# Reading a Nanobody Interface, One Substitution at a Time

Target, the penicillinase repressor from Halobacteria: MTMRDQIWNAALEQLVAKGKFKAAEVMDELDLSERQRQTVRRTLRQLEEQGWLSRESKQSGIWRLGKKGRMLLNVSEDTIDESRE

Starting design, a nanobody, with residues numbered sequentially along the chain: QVQLVESGGGSVQAGGSLRLSCAASGNSFGNIVMGWFRQGPGKEREGVASIRRFDGRTYYTDSVKGRFTISQDNAKNTIYLQMNSLKPEDTAMYFCAGQLLLTSDYLRTSSYDYWGRGTQVTVSS

Here is the predicted structure of the unmutated complex.
Amino acid sequence: MTMRDQIWNAALEQLVAKGKFKAAEVMDELDLSERQRQTVRRTLRQLEEQGWLSRESKQSGIWRLGKKGRMLLNVSEDTIDESRE
Amino acid sequence: QVQLVESGGGSVQAGGSLRLSCAASGNSFGNIVMGWFRQGPGKEREGVASIRRFDGRTYYTDSVKGRFTISQDNAKNTIYLQMNSLKPEDTAMYFCAGQLLLTSDYLRTSSYDYWGRGTQVTVSS
């Protein structure tokens, strides 16, 4: 498994549990050090560019499932709304 | 809950073809990887083919390579198994399965969380 796959799995677990996550939660899940923070952030931005993840803005630290991810995983708008807060 | 519904099974002569479909429905994260498994008479369930739906990577057991093709239609949340050059030993109940997390082995039964009821494929000599 690649680092991208591992980050994706950790993000998915947070999205299932809470509907959102911060990069720090992915790092904690994978037991990553601060040295790896930029790699995690870069990977999350790539997933956002591809439509799998989304943020309200580029300054936001809160990640959610993107439009493509919602379509692939058949996740409704109501489920997303409940987990936004 | 993810629900998986297989269709397309039936009886054919050796050398023939069938196309199986598996539609995924429900509001869940349980179908990021999907696959086909089969169980023949007196045999254990074995992986046949699988697909990582987000990037389209496919995996096949050796006995079906070159004869079977897995594909997907993400707009319909459906995967397919095109089975060509069928042999009597392909006779089995075929199951669709789904899993949430990425792994290192996509043909392992124990990795899959959701299962359909199966569709029978019978290949006569």

Structures and binding outcomes alike are computed, judged from modelled complexes, and none of them has been measured.

## 1. L102→A

The first working design is the starting design itself. The substitution L102→A, in CDR3, underperforms it by a wide margin in silico, so L102 stays. In the working design, the L102 side chain lies against the target's D5, W8 and N9, while its backbone hydrogen-bonds to N9. With alanine, the model finds no reliable placement for the binder, leaving no new contacts to compare. A likely reason is size: alanine is still nonpolar, but it offers much less greasy surface to a neighbor such as W8.

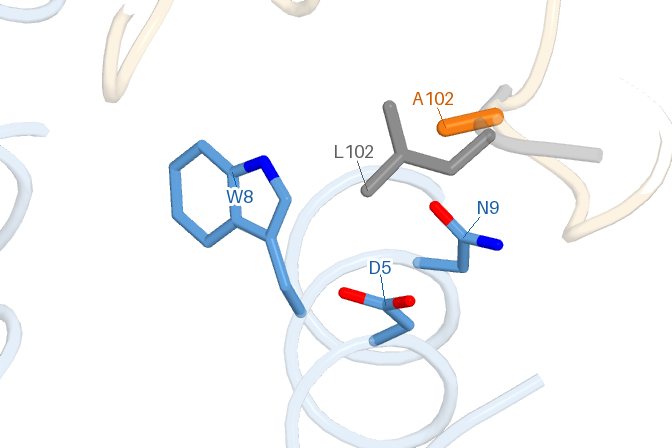
Close-up of L102→A, with the old side chain in gray, the new one in orange and the target's D5, W8 and N9 in blue. The close-ups each come from a single predicted structure, whose polar contacts are dashed; the discussion ignores those that don't recur across predictions.

## 2. N27→D with L102→V

This trial pairs N27→D in CDR1 with L102→V in CDR3. Together they fall far short of the working design in silico, and neither is kept. Before the change, N27 hydrogen-bonds to the target's T79, and L102 makes the contacts with D5, W8 and N9 described above. Afterwards the binder has no dependable modelled position. Valine is nonpolar but shorter than leucine, and aspartate brings a negative charge that asparagine lacks. Either change could be responsible, and the pair can't be untangled here.

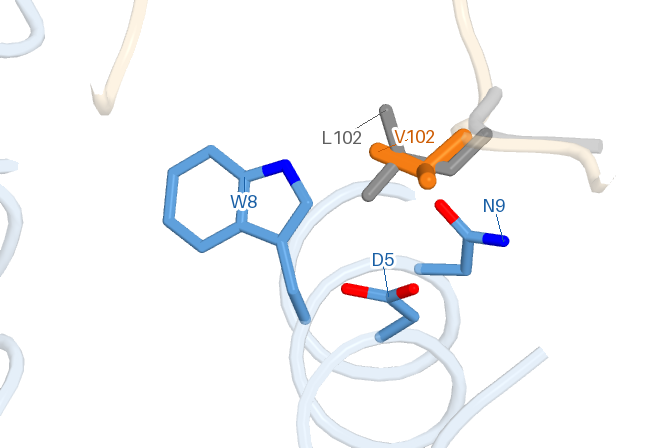
Close-up of L102→V, with the target's D5, W8 and N9.

## 3. L102→S

L102→S, again in CDR3, underperforms in silico, and the gap is large. The working design keeps its leucine. The contacts at stake are the same: side-chain packing against the target's D5, W8 and N9, plus the backbone hydrogen bond to N9. The serine version, too, yields no trustworthy pose. Serine is both small and polar, so it probably can't replace the nonpolar surface that leucine supplies.

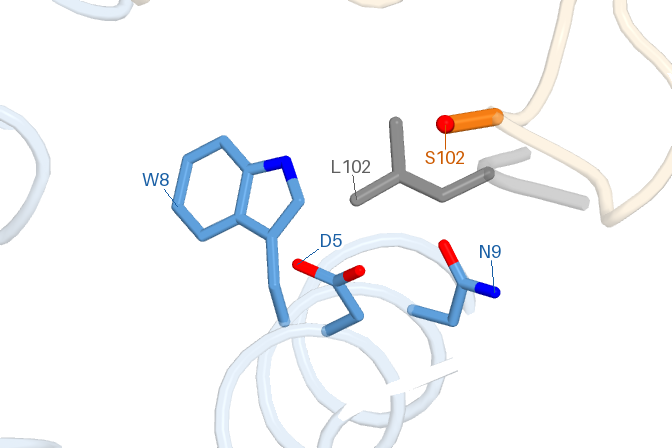
Close-up of L102→S, with the variant laid onto the earlier design's pose and the target's D5, W8 and N9 drawn.

## 4. N31→T

In CDR1, N31→T outperforms the working design in silico and is carried forward. The contacts at the position itself hardly change: asparagine only grazes the target's L72 and L73, and so does threonine. The visible difference is elsewhere, where the binder's own N74, in the framework, now packs against the target's L72. That extra contact may contribute, but the local picture doesn't really explain the gain.

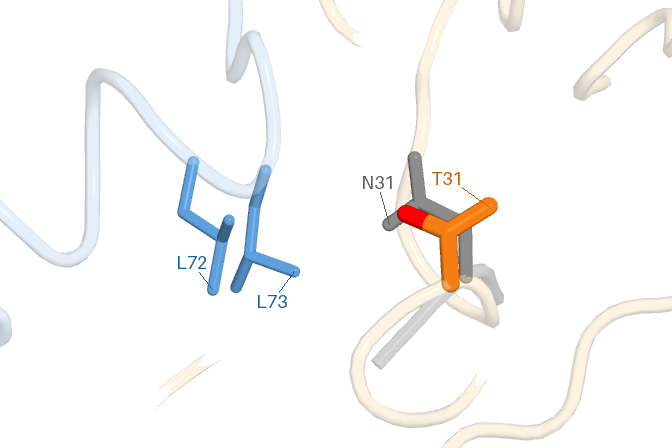
Close-up of N31→T, with the target's L72 and L73.

## 5. T103→K

T103→K, in CDR3, underperforms the working design in silico, and T103 is retained. Threonine has only a slight contact with the target's M1, and lysine has no more. Away from the substitution, the binder's I32 gains packing on W8, while its L100 loses packing on L12. The lost nonpolar contact at L100 could account for the poorer result, although the gain at I32 pulls the other way, so the contacts leave the matter open.

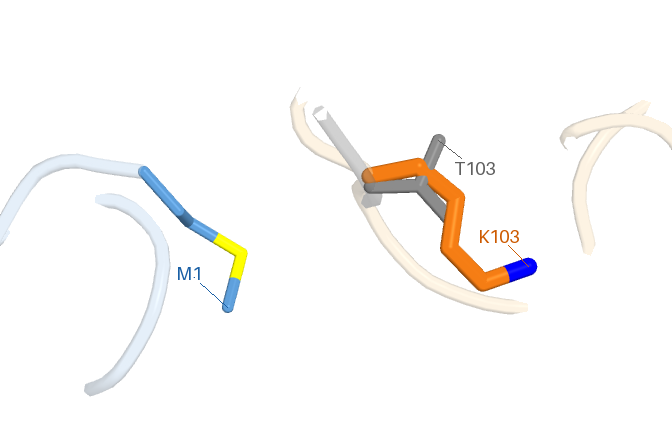
Close-up of T103→K, with the target's M1.

## 6. F54→Y

Replacing one aromatic residue with another in CDR2, F54→Y performs level with the working design in silico, and the phenylalanine stays. F54 packs on the target's W8 and W52. Y54 keeps both contacts, adds L47, and hydrogen-bonds to D5, while its backbone hydrogen-bonds to W52. The longer contact list brings no predicted advantage. What the two residues share is an aromatic ring, which may be the feature that matters most beside two tryptophans.

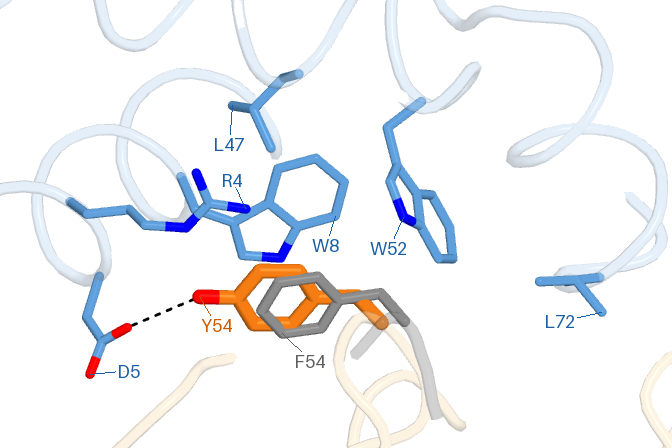
Close-up of F54→Y, with the target's R4, D5, W8, L47, W52 and L72.

## 7. I32→H

I32→H, in CDR1, outperforms the working design in silico and joins N31→T in it. Isoleucine packs on the target's L12 and L73. Histidine keeps both of those neighbors, packs on W8 as well, and forms a hydrogen bond with W8. One less welcome change appears nearby, as the binder's R52 now lies close to the target's R4, which carries the same charge. Histidine is aromatic and polar at once, so it plausibly suits a tryptophan better than a purely greasy side chain does.

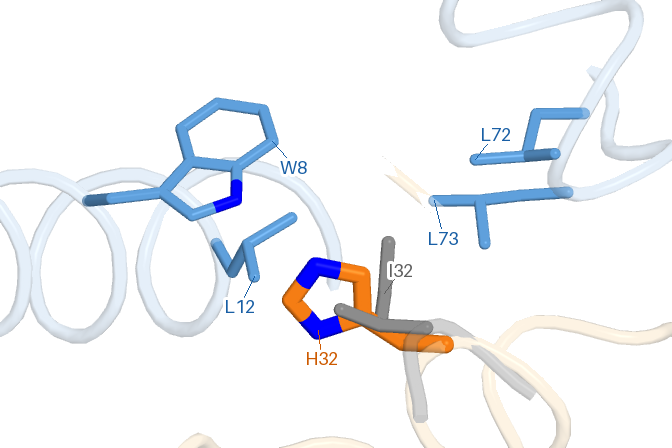
Close-up of I32→H, with the target's W8, L12, L72 and L73.

## 8. S104→D

The CDR3 substitution S104→D neither outperforms nor underperforms the working design in silico, and S104 remains. Serine has only a marginal contact with the target's M1, whereas the aspartate side chain hydrogen-bonds to the M1 backbone. Elsewhere, the binder's S28 loses its hydrogen bond to the backbone of the target's N74, and R52 is no longer crowded by R4. One hydrogen bond gained and another lost may roughly cancel out.

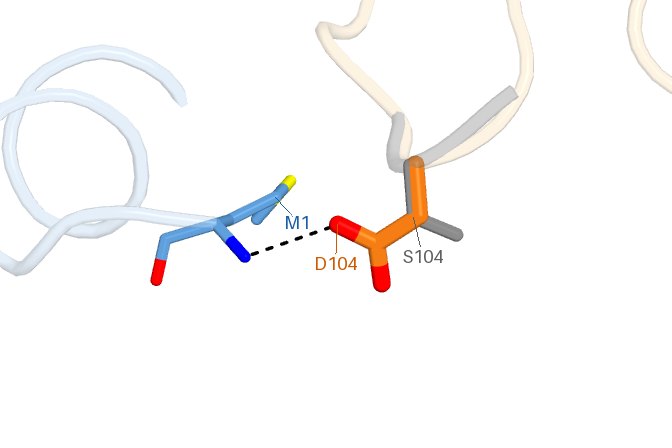
Close-up of S104→D, with the target's M1.

## 9. S28→Y

S28→Y, in CDR1, matches the working design in silico without improving on it, so serine stays. The S28 side chain hydrogen-bonds to the backbone of the target's L73 and N74. Tyrosine gives up those bonds and only skims L73, N74 and V75. Despite its size, it finds no firm new contact, yet the prediction holds steady. This suggests that the serine's hydrogen bonds contribute little to the predicted binding.

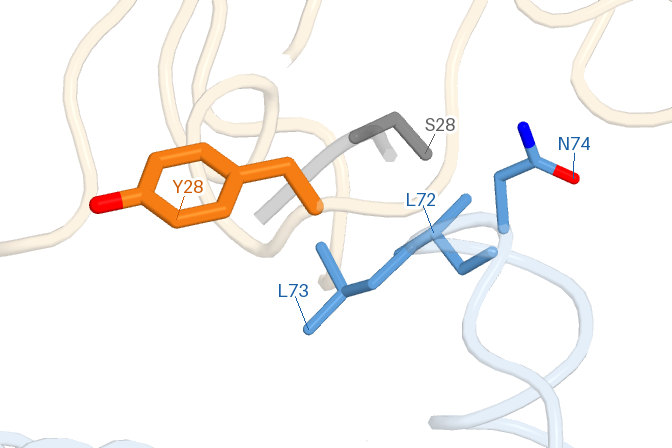
Close-up of S28→Y, with the target's L72, L73 and N74.

## 10. R108→D

R108→D, in CDR3, leaves the in silico result essentially unchanged, and the arginine is kept. Neither residue has a lasting contact with the target, even though the substitution turns a positive charge into a negative one. The only recorded difference is that the binder's R52 and the target's R4 are no longer close together. The likeliest reading is that position 108 lies too far from the target for its charge to matter much.

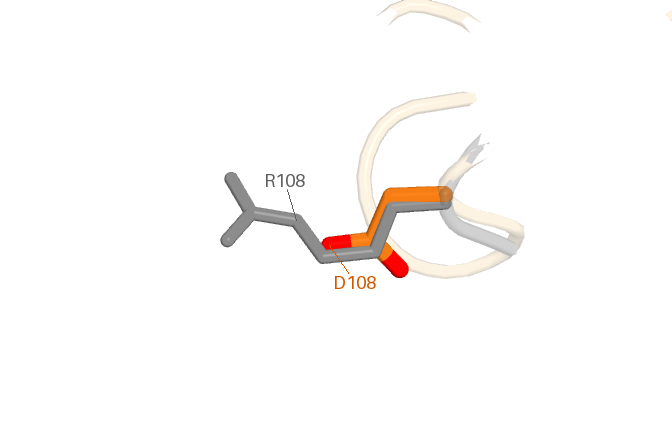
Close-up of R108→D, where no target residue is close enough to be drawn.

## 11. N27→T

On its own in CDR1, N27→T performs on a par with the working design in silico, and N27 is retained. In this version of the complex, asparagine has only a light contact with the target's D81, and threonine has an equally light one with N74. The close approach of the binder's R52 to the target's R4 disappears again. With so little contact before or after, a neutral result is unsurprising.

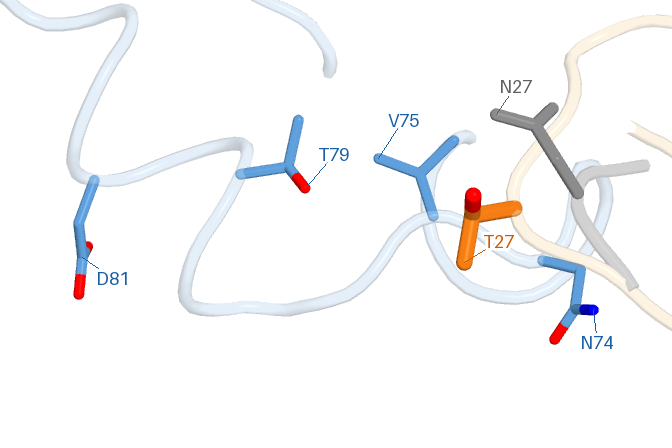
Close-up of N27→T, with the target's N74, V75, T79 and D81.

## 12. Q99→K

Q99→K, at the start of CDR3's contact region, outperforms the working design in silico and is carried forward with N31→T and I32→H. Neither glutamine nor lysine holds a steady contact with the target. Other parts of the binder do change: N27 packs on V75 and F29 on L12, S28 loses its hydrogen bonds to the backbone of L73 and N74, and R52 moves out of R4's reach. These shifts are mixed, and nothing K99 touches explains the gain.

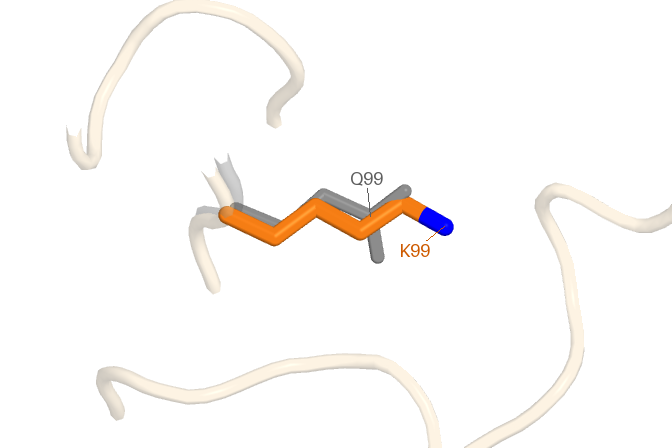
Close-up of Q99→K, where no target residue is close enough to be drawn.

## 13. L101→K

In silico, L101→K in CDR3 comes out even with the working design, which keeps its leucine. L101 packs on the target's N9 and E13. Lysine gives up that packing and forms a salt bridge with E13 instead, while the binder's N27 loses its contact with V75. Opposite charges attract, so the salt bridge may make up for the lost packing. The position seems to accept either kind of contact.

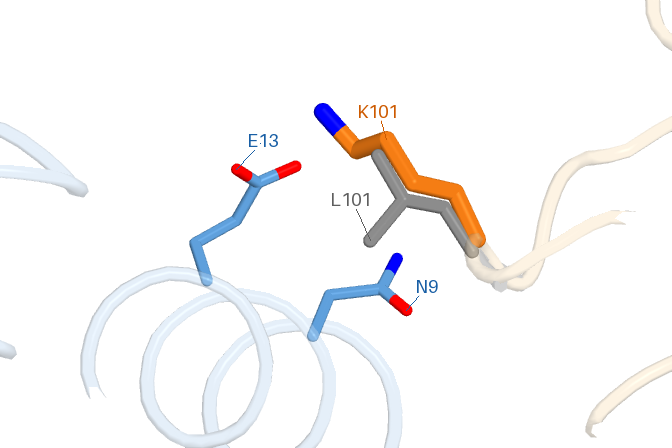
Close-up of L101→K, with the target's N9 and E13.

## 14. S28→L with F29→Y

Two neighbors in CDR1 change together, S28→L and F29→Y, and the pair outperforms the working design in silico. Both are carried forward. At position 28, the backbone hydrogen bond to the backbone of the target's L73 persists, and leucine adds packing on L73 and N74. At position 29, tyrosine still packs on L15, V16, L65 and L73 but loses L12 and V75. N27 also lets go of V75. Leucine's added nonpolar contact could help, but this trial can't divide the credit between the two substitutions.

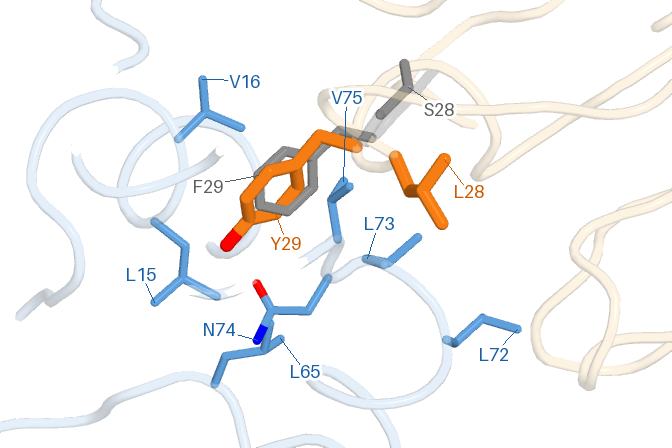
Close-up of S28→L and F29→Y, with the target's L15, V16, L65, L72, L73, N74 and V75.

## 15. R53→F

R53→F, in CDR2, underperforms the working design in silico by a wide margin, so the arginine stays. R53 packs on the target's L72, and its side chain hydrogen-bonds to the L72 backbone. Phenylalanine makes only faint contact with W52 and L72, and the whole binder shifts. F54 picks up R4 and L47, and L102 picks up W8, but the binder's N74 loses L72 and L100 loses V16. Phenylalanine can't form the side-chain hydrogen bond that arginine makes, which probably contributes to the drop.

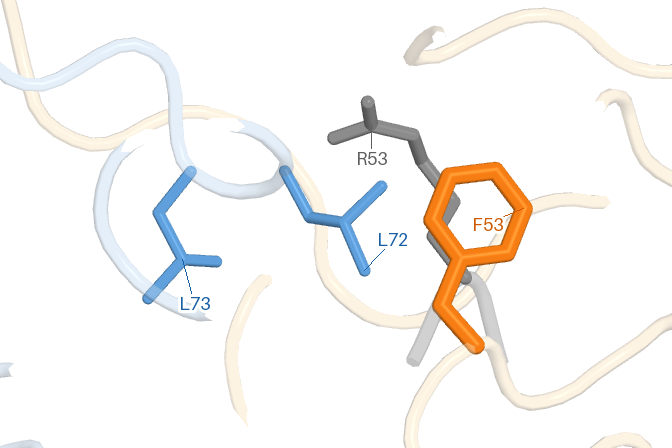
Close-up of R53→F, with the target's L72 and L73.

## 16. L28→Y with R53→L

L28→Y in CDR1 and R53→L in CDR2, made together, fall well behind the working design in silico, and neither is adopted. Y28 loses the packing on the target's L73 and N74, and its backbone now bonds to the backbone of N74 rather than L73. L53, like phenylalanine before it, loses the hydrogen bond to L72 and only lightly meets W52 and L72. The pose shifts again, with F54 gaining L47, L102 gaining W8 and L100 losing V16. The missing arginine is a plausible cause, though the pairing prevents a firm verdict.

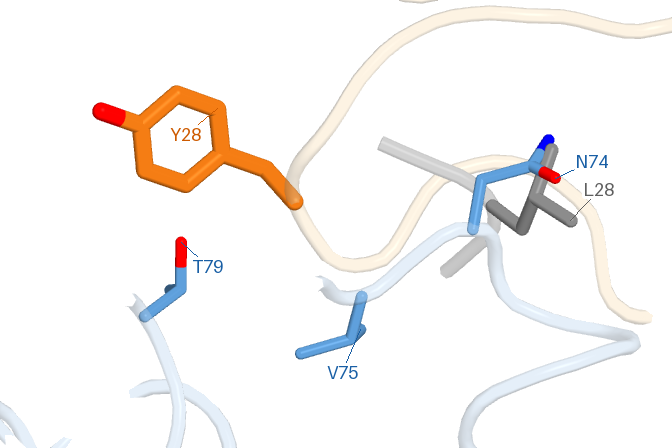
Close-up of L28→Y, with the old binder laid onto the new pose and the target's N74, V75 and T79 drawn.

## 17. L28→G

L28→G, in CDR1, performs about as well as the working design in silico, and leucine remains. Glycine keeps the backbone hydrogen bond to the target's L73 but, having no side chain, loses the packing on L73 and N74. The level result suggests that leucine's side chain adds little to the predicted binding here, despite its visible contacts.

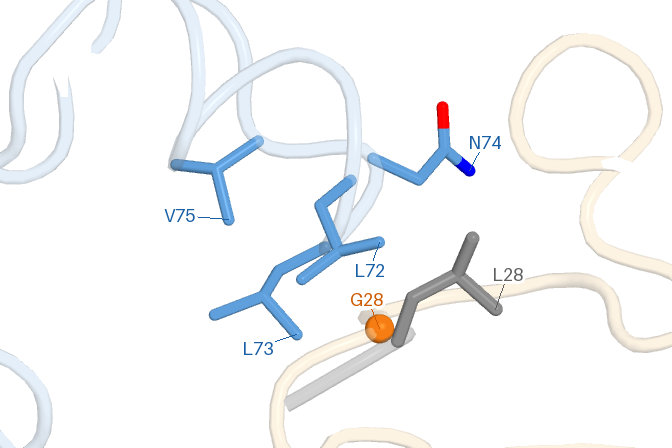
Close-up of L28→G, with the target's L72, L73, N74 and V75.

## 18. T31→I

T31→I, in CDR1, underperforms the working design in silico, and heavily, so threonine is kept. T31 itself has no more than a light contact with the target's L73. With isoleucine, the model can't place the binder convincingly. Isoleucine is similar in bulk but lacks threonine's polar group, so a polar residue may be needed here, perhaps for reasons other than direct contact with the target.

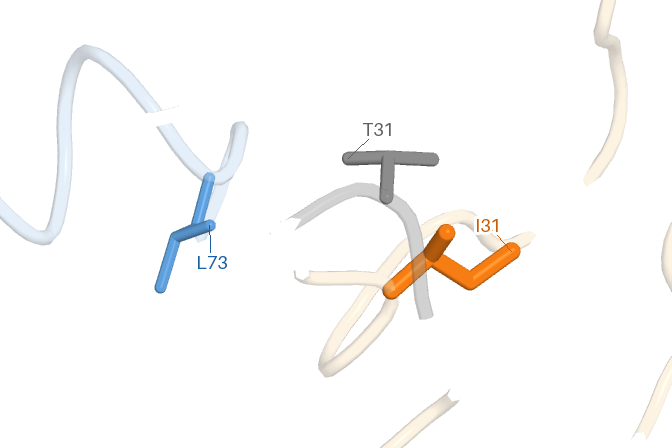
Close-up of T31→I, with the target's L73.

## 19. G26→R with L28→F

G26→R and L28→F, both in CDR1, together underperform the working design in silico, and neither is kept. G26 has no stable contact with the target, and R26 gains only a weak one with N74. F28 keeps the backbone bond to L73 but loses leucine's packing, and the binder's own N74 no longer packs on L72. Since glycine at 28 also gives up that packing without a predicted cost, its loss alone is a poor explanation. The contacts don't show which substitution does the harm.

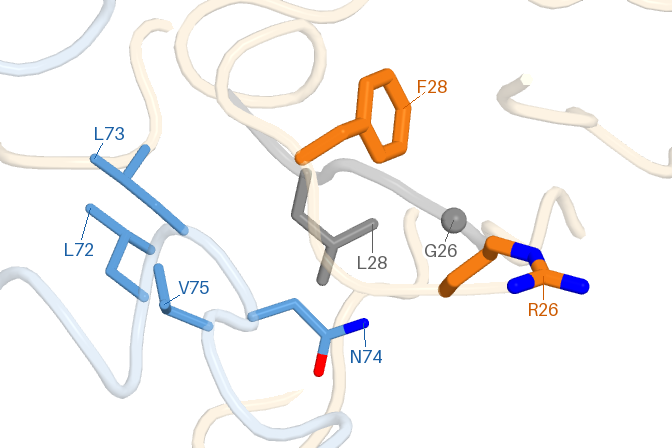
Close-up of G26→R and L28→F, with the target's L72, L73, N74 and V75.

## The final design

The best design overall is the one standing after S28→L and F29→Y, which also carries N31→T, I32→H and Q99→K. In silico, it outperforms the starting design by a wide margin.

Final design: QVQLVESGGGSVQAGGSLRLSCAASGNLYGTHVMGWFRQGPGKEREGVASIRRFDGRTYYTDSVKGRFTISQDNAKNTIYLQMNSLKPEDTAMYFCAGKLLLTSDYLRTSSYDYWGRGTQVTVSS

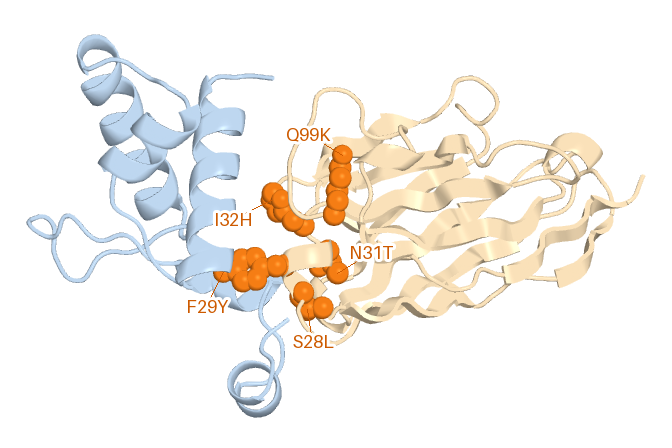
The whole final complex, with the target in pale blue, the binder in pale orange and the side chains that differ from the start shown as orange spheres.

## What this target wants from a binder

The predictions favor a binder that covers the target's greasy surface around W8, L12, V16, L72 and L73 while meeting a few polar points precisely. In CDR3, position 102 calls for leucine: alanine and serine each fail badly alone, and valine fails alongside N27→D. Position 101 can hold either leucine or lysine, because the target offers both packing and the charge of E13.

In CDR2, arginine at 53 looks important, since it combines packing on L72 with a hydrogen bond to its backbone. Phenylalanine there does much worse alone, as does leucine in a paired trial. Position 54 favors an aromatic ring near W8 and W52. R52 forms a salt bridge with the target's D5 in the final design, but no trial tests it.

In CDR1, histidine at 32 is predicted to suit W8 better than isoleucine, and position 31 favors threonine over asparagine, with isoleucine best avoided. Position 28 is forgiving, as leucine and glycine perform alike. Tyrosine at 29 belongs to a winning pair, but its own share is unknown.

Contact lists have limits as a guide. Lysine at 99 helps in the predictions without touching the target, while new hydrogen bonds at 54 and 104 bring no predicted gain. The predictions favor protecting L102 and R53 first, and treating changes at lightly contacting positions, such as 31 and 103, as capable of mattering too.